Editing a minibinder against a YybH family protein

The surface this binder covers, on a YybH family protein from Streptosporangiaceae, takes in part of a helix, several strands and the loops around them, and it mixes nonpolar side chains with charged ones. The binder has 63 residues. Its first helix lies along this surface, and its second touches it in a few places.

Target sequence: MMAEHAQSLSPVNSQVRQKALRPQDLQPLFVERVNARDLEGLEELYEPDAALHYPAGHIAQGIEEIRLVLRDFLAAEPLMTAEPVSAVLAGDLALTSGVWTMEIAGPDGRPFHATGQTAEVARRQADGTWRMIIDEPDFVRPRD

Starting binder sequence: PPSLSKLRAYLAIIANAMRQLALQAEENPSDDLEEKYEELMEMYESLKEEEEEEEERERRRRR

The predicted pose of the binder on its target:
């Protein structure tokens, strides 16, 4: 029962999410929304036609599939960090990269820690903000 | 018992961790990394069995 929601109208401003002003801002926004369990906010970081390569071997094509993948991911209640590493812009496109960490309570209840690398292709929107069109959170780079 | 969503999340996360350990071991082999990889593989296989059982239970409930 939301009887006190005369106040729900007053926090409408608190539901206006900050958008990515630079392409490299997408990674810290993603992490913030994961840690806040904000599925709708995560979806807003993608274009409707985006592709997400996650889990391994699976390409979620379009926002409806991406939502399902992200919903499952959030069920593990991960706590994440990310550090953007690079952003290379060409017109309305950017190739971004970064490193992330994640901690979960493992299936046996003990802490489980993981790290990885991500790469994304982002596109500038009509309002000047950025959204992902390709997201590769398990990016493997060749080494010399 | 964990939900199907949570089992799938665990499986995806552990698979990624195994890939990262394999990359580290390729660069700097050690018995410690090999042992950690095997521990993750056992956990993955156990969770995969759980996920398959839960999928089957959900199919039976719906049909």
């Amino acid at each position: 029962m939301m009887a006190e929601h005369a106040q729900s109208l007053s926090p409408v401003n608190s539901q206006v999410r900050q958008k990515a002003l630079r392409p490299q801002d997408l990674q810290p926004l993603f992490v913030e929304r994961v840690n806040a369990r904000d599925l709708e906010g995560l979806e807003e970081l993608y274009e409707p036609d985006a592709a997400l390569h996650y889990p391994a071997g699976h390409i979620a094509q379009g926002i409806e599939e991406i939502r399902l993948v992200l919903r499952d991911f959030l069920a593990a209640e991960p706590l994440m960090t990310a550090e953007p590493v690079s952003a290379v812009l060409a017109g309305d496109l950017a190739l971004t990269s970064g490193v992330w960490t994640m901690e979960i309570a493992g299936p046996d209840g003990r802490p489980f820690h993981a790290t990885g690398q991500t790469a994304e292709v982002a596109r500038r929107q009509a309002d000047g903000t950025w959204r992902m069109i390709i997201d590769e959170p398990d990016f493997v780079r060749p080494r010399d | 018992p964990p939900s199907l969503s949570k089992l799938r999340a665990y499986l995806a996360i552990i698979a990624n961790a195994m890939r990262q350990l394999a990359l580290q071991a390729e660069e700097n082999p050690s018995d410690d990394l090999e042992e950690k990889y095997e521990e993750l593989m056992e956990m993955y296989e156990s969770l995969k069995e759980e996920e398959e059982e839960e999928e089957e239970r959900e199919r039976r409930r719906r049909r």

All structures and binding outcomes here are computer predictions, with nothing measured in the laboratory. Each design makes one edit to the incumbent, the best binder so far, and is compared with it. The starting binder is the first incumbent, and an edit is carried forward only when its design takes over that role.

1. Problem: Binder L47, in the second helix, rests against P107 in a target loop. After L47E, how well does the binder bind? Solution: Probably far less well than before, so leucine stays. The design has no reliable predicted placement on the target, which leaves its contacts unknown. A charged carboxylate is plausibly a poor substitute for leucine against the nonpolar proline ring.

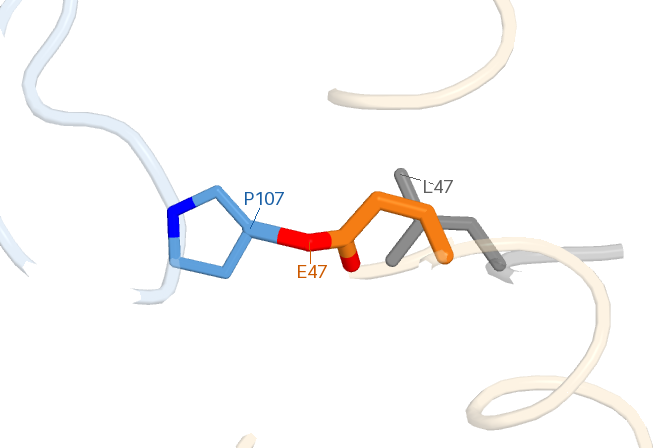
The L47E edit beside target P107, with the old side chain in gray, the new one in orange and the target in blue. Only one of the repeated predictions is pictured each time, with dashes for its possible hydrogen bonds; the description keeps to bonds found in a majority of the models.

2. Problem: Binder R19, in the first helix, lies against target D138 and forms a salt bridge with it. Would you expect R19H to help the binder engage the target? Solution: No, predicted engagement is about the same, and the incumbent stands. H19 makes no lasting contact, and binder Q20 loses its hydrogen bond to D138, while binder N16 gains one to the backbone of target A56. The salt bridge seems dispensable, or else the new bond offsets its loss.

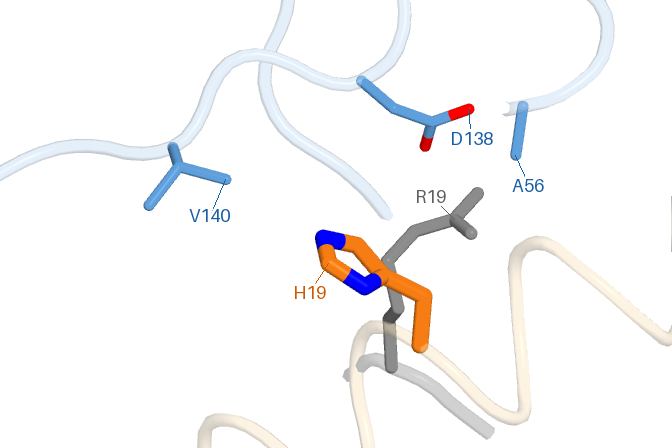
The R19H edit with target A56, D138 and V140.

3. Problem: Binder Y10, in the first helix, touches target A76, I104 and P107 and hydrogen-bonds to the backbone of A105. Is Y10L an improvement over the incumbent? Solution: No, it is a predicted step backward and is dropped. L10 keeps only the contact with I104. Leucine is shorter and has no hydroxyl, so it probably cannot span the target's helix and strand or replace the hydrogen bond.

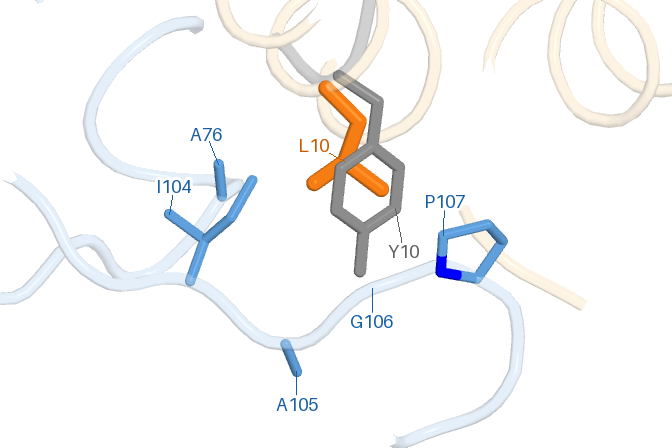
The Y10L edit with target A76 and I104 through P107.

4. Problem: Binder N16, midway along the first helix, touches target D138 and hydrogen-bonds to it. Following N16M, how does the binder compare with the incumbent? Solution: It is predicted to bind comparably, so asparagine stays. M16 gives up the hydrogen bond but lies against target Y54 and W100 as well as D138. Nonpolar contact with the aromatic residues may repay the lost polar bond.

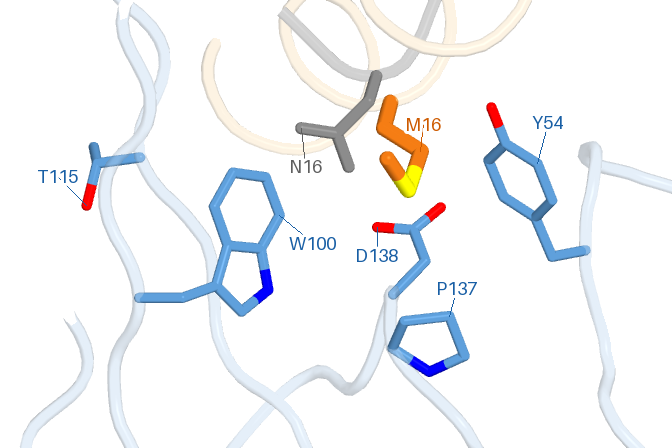
The N16M edit among target Y54, W100, T115, P137 and D138.

5. Problem: Binder L23, farther along the first helix, sits on V140 in a target loop. Does L23M make this a weaker binder? Solution: No, computed binding is essentially unchanged, and the edit is not kept. M23 also sits on V140, suggesting that either nonpolar side chain covers the valine adequately.

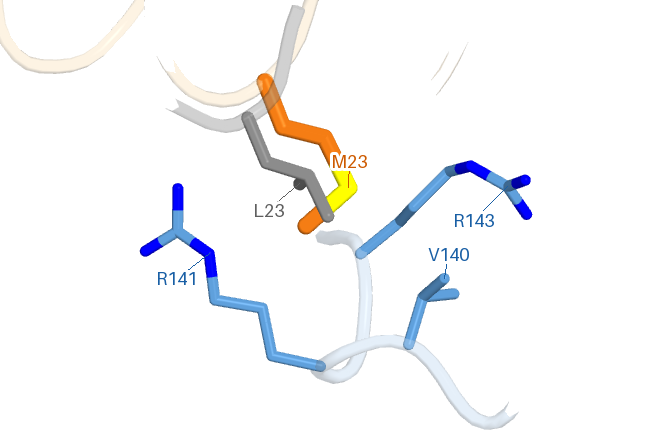
The L23M edit near target V140, R141 and R143.

6. Problem: Binder A12, in the first helix, tucks against target Y54 and P55. Is binding preserved in the A12E design? Solution: No, it is predicted to fall sharply, and alanine stays. No dependable bound arrangement emerges. The likely difficulty is that a larger, charged side chain must enter a space suited to a methyl group, though this edit cannot separate size from charge.

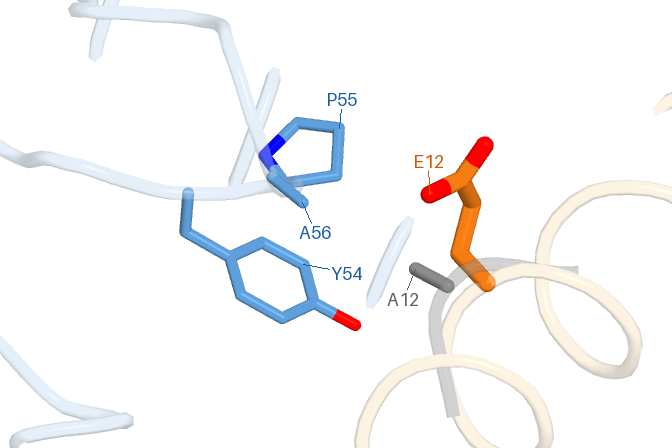
The A12E edit beside target Y54, P55 and A56.

7. Problem: Binder K6, early in the first helix, leans on A75 in the target's helix. After K6F, how well does the binder bind? Solution: Probably much less well than before, so lysine remains. The design cannot be placed on the target with confidence, and there are no new contacts to explain the drop. One possibility is that a rigid ring fits poorly where a flexible lysine can bend toward water.

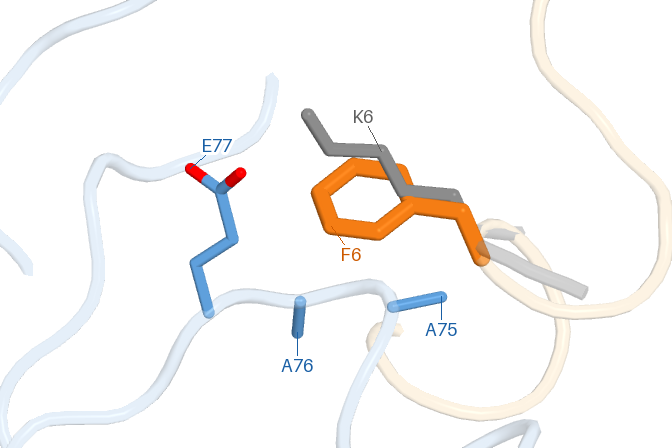
The K6F design laid onto the incumbent's pose, with target A75, A76 and E77.

8. Problem: Binder N16 still hydrogen-bonds to the acidic target residue D138. Would you expect N16K to help the binder engage the target? Solution: No, it is expected to hinder engagement severely, and the incumbent holds. The prediction gives no trustworthy pose. Since the similarly long methionine is tolerated here, length alone is an unlikely cause. Lysine may bring its charge into partly nonpolar surroundings without pairing well with D138.

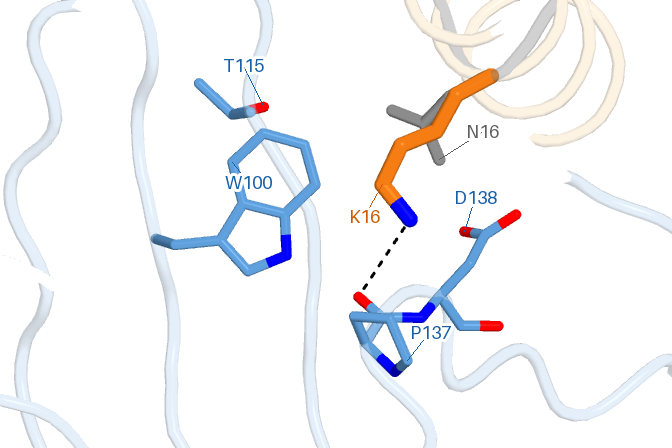
The N16K edit with target W100, T115, P137 and D138.

9. Problem: Binder I13, in the first helix, nestles among target F73, M102, I104 and F112. Is I13W an improvement over the incumbent? Solution: No, modelled binding is worse, and isoleucine stays. W13 touches M102 and I104 but neither phenylalanine, and binder Q20 trades its hydrogen bond to target D138 for one to the backbone of T115. Tryptophan seems too bulky to settle into this hydrophobic patch as isoleucine does.

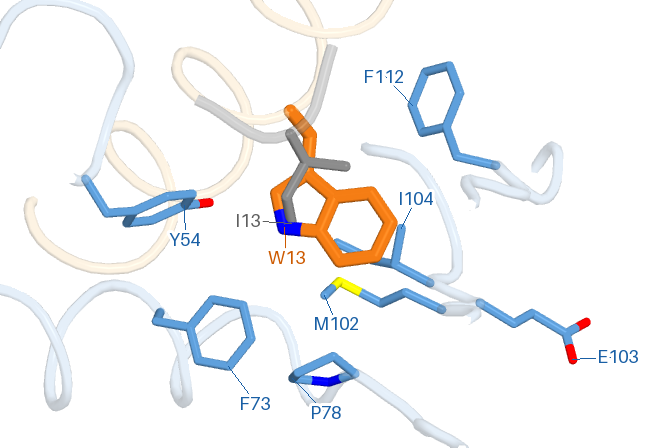
The I13W edit amid target residues including F73, M102, I104 and F112.

10. Problem: Binder P2, in the loop before the first helix, has no consistent contact with the target. Following P2R, how does the binder compare with the incumbent? Solution: It is predicted to bind better and becomes the new incumbent. R2 hydrogen-bonds to the backbone of target P107. Arginine has reach and hydrogen-bond donors that proline lacks, which probably lets this loop join the interface.

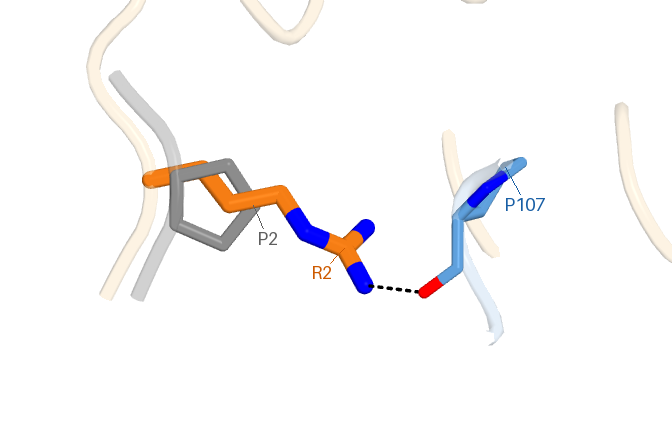
The P2R edit with target P107.

11. Problem: Binder Q20, in the first helix, hydrogen-bonds to target D138. Does Q20K make this a weaker binder? Solution: No, it is predicted to be a stronger one, and the incumbent now carries both P2R and Q20K. K20 forms a salt bridge with D138, lies against D138 and V140, and hydrogen-bonds to the backbone of target T115. Binder N16 gains a bond to the backbone of target A56, while binder R19 loses its salt bridge to D138 and binder A17 its contact with target F112. Position 20 appears to place a positive charge well for meeting both the acid and the backbone.

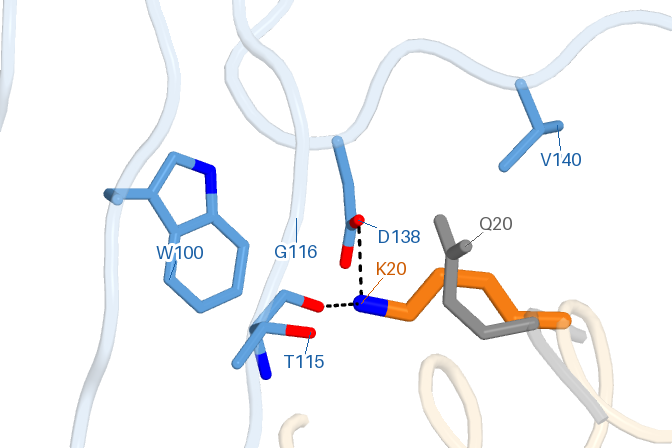
The Q20K edit among target W100, T115, G116, D138 and V140.

12. Problem: Binder L23 still rests on target V140. Is binding preserved in the L23I design? Solution: Yes, predicted binding is essentially preserved, and the incumbent stays. I23 touches target R143 as well as V140, to no evident benefit. Together with L23M, this suggests that the site accepts nonpolar side chains of several shapes.

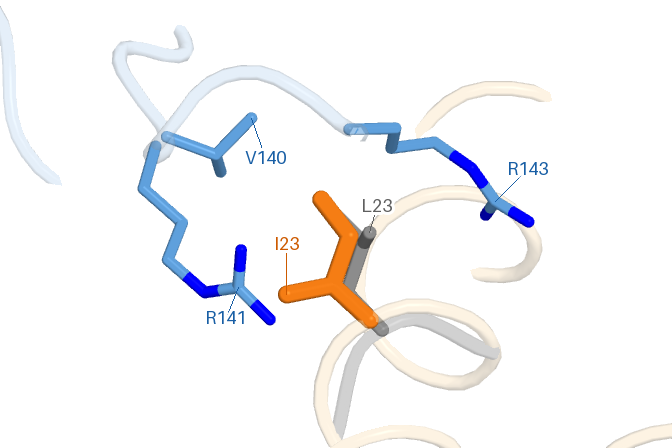
The L23I edit near target V140, R141 and R143.

13. Problem: In the incumbent, binder R2 lies against target P107 and hydrogen-bonds to its backbone. After R2L, how well does the binder bind? Solution: Probably less well than before, so arginine is retained. L2 only grazes P107, although binder K6 picks up a contact with target A76. Both leucine and proline trail arginine, which points to the hydrogen bond or the long charged side chain as the benefit, beyond simply removing proline.

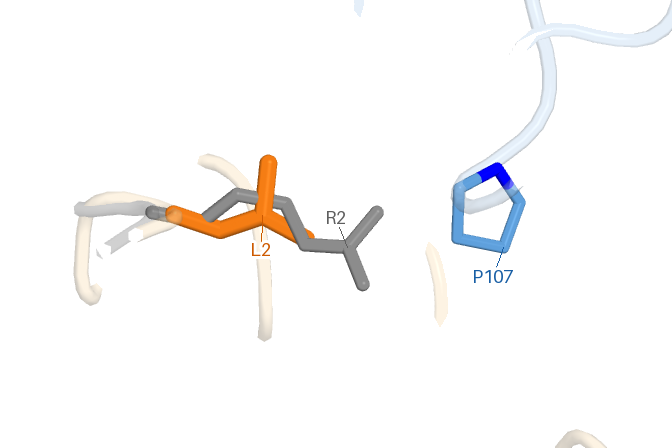
The R2L edit with target P107.

14. Problem: Binder M43, in the second helix, touches target P107. Would you expect M43F to help the binder engage the target? Solution: No, it is expected to hinder engagement greatly, and methionine stays. F43 touches target G106 and P107, the very residues that binder Y10 gives up as it gains target A76 and A105. Binder K6 also forms a salt bridge with target E77. The ring may crowd Y10 out of position, though the contacts do not fully explain so large a drop.

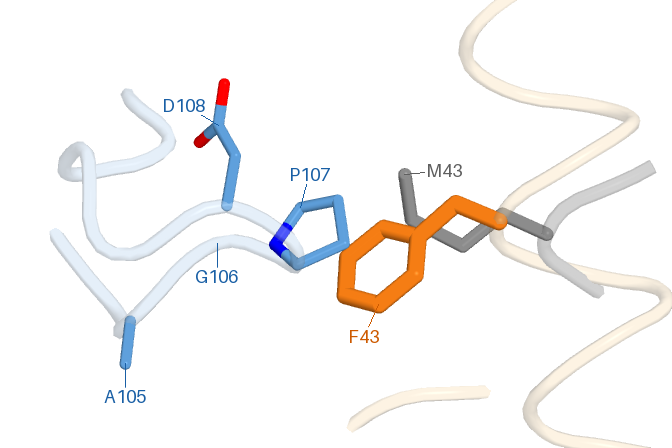
The M43F edit beside target A105, G106, P107 and D108.

15. Problem: In the incumbent, binder E27, late in the first helix, touches target R143 and hydrogen-bonds to its backbone. Is E27A an improvement for binding the target? Solution: No, it is predicted to be on par and is not carried forward. A27 merely brushes target P142. Losing the R143 contacts costs so little that they are probably peripheral.

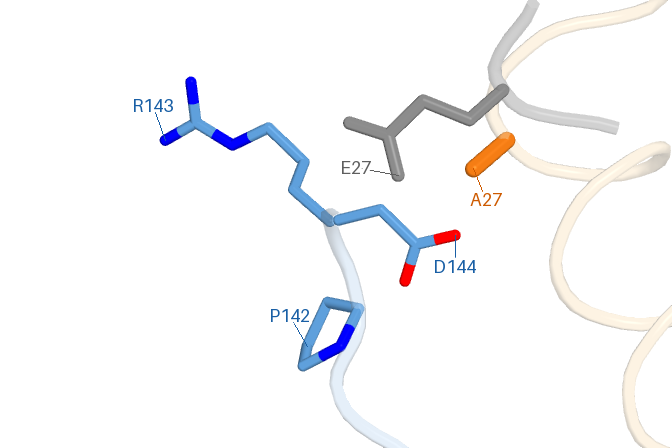
The E27A edit near target P142, R143 and D144.

16. Problem: Binder Y10 now lies against target I104, G106 and P107, with its hydrogen bond to the A105 backbone intact. Following Y10I, how does the binder compare with the incumbent? Solution: It is predicted to bind worse, so tyrosine remains. I10 touches target A76 and I104, and the binder shifts. Binder R2 lets go of P107, and binder S5 loses its hydrogen bond to target D72. In exchange, binder K6 forms a salt bridge with target E77, and binder A9 meets target A75. As with leucine, a shorter aliphatic side chain seems unable to replace tyrosine's ring and hydroxyl.

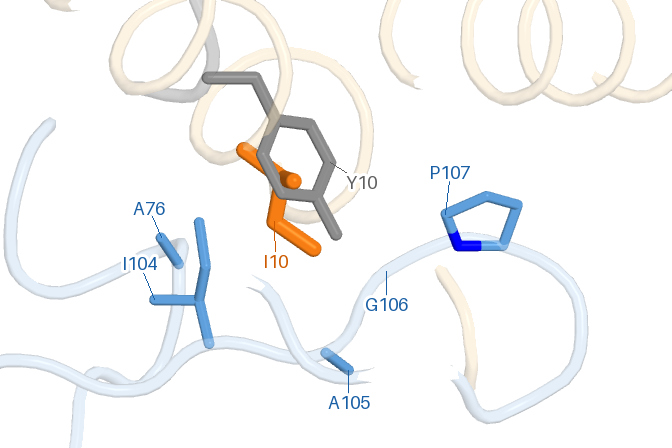
The Y10I edit with target A76 and I104 through P107.

17. Problem: Binder E27 still lies against target R143 and bonds to its backbone. Does E27Y make this a weaker binder? Solution: Yes, far weaker by prediction, and glutamate stays. No convincing bound pose is found. Because alanine is tolerated here, the loss of glutamate is unlikely to be the cause. The bulky ring may instead fit poorly beside the target's terminal loop.

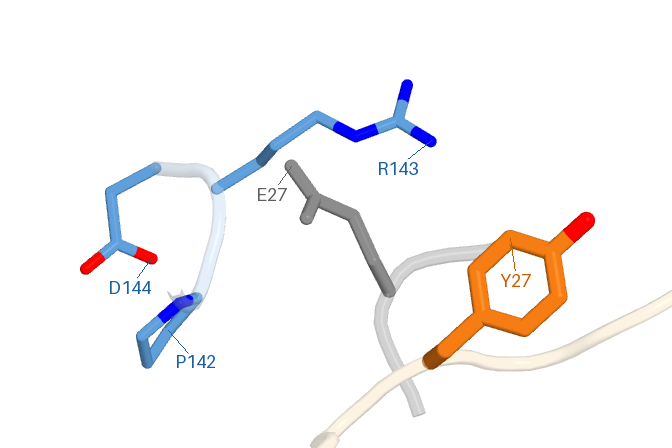
The E27Y design laid onto the incumbent's pose, with target P142, R143 and D144.

The best binder overall is design 11, which carries P2R and Q20K. It is predicted to bind far better than the starting binder, and its interface is modelled with confidence.

Final binder sequence: PRSLSKLRAYLAIIANAMRKLALQAEENPSDDLEEKYEELMEMYESLKEEEEEEEERERRRRR

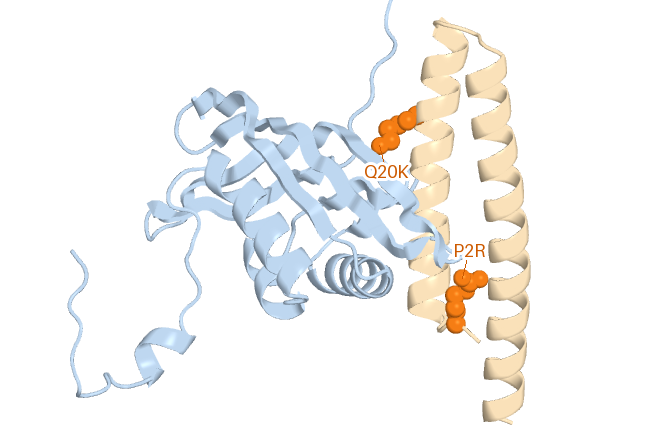
The whole final complex, with the target in pale blue, the binder in pale orange and the side chains from P2R and Q20K as orange spheres.

What does this target want from a binder? The predictions favor a helix with a closely fitted nonpolar center: alanine at position 12 against target Y54 and P55, isoleucine at 13 among target F73, M102, I104 and F112, and tyrosine at 10 reaching the backbone of target A105. Around target P107, they favor methionine at 43, leucine at 47 and an arginine at 2 that bonds to the backbone. Near target D138, the placement of charge matters: lysine is favored at 20 and strongly disfavored at 16, where neutral asparagine or methionine serves.

The predictions leave more freedom at binder positions 19, 23 and 27, which respectively tolerate histidine, other medium-sized nonpolar residues and alanine. They argue against glutamate at 12 or 47, against leucine or isoleucine at 10, and against the aromatic replacements tried at 6, 13, 27 and 43.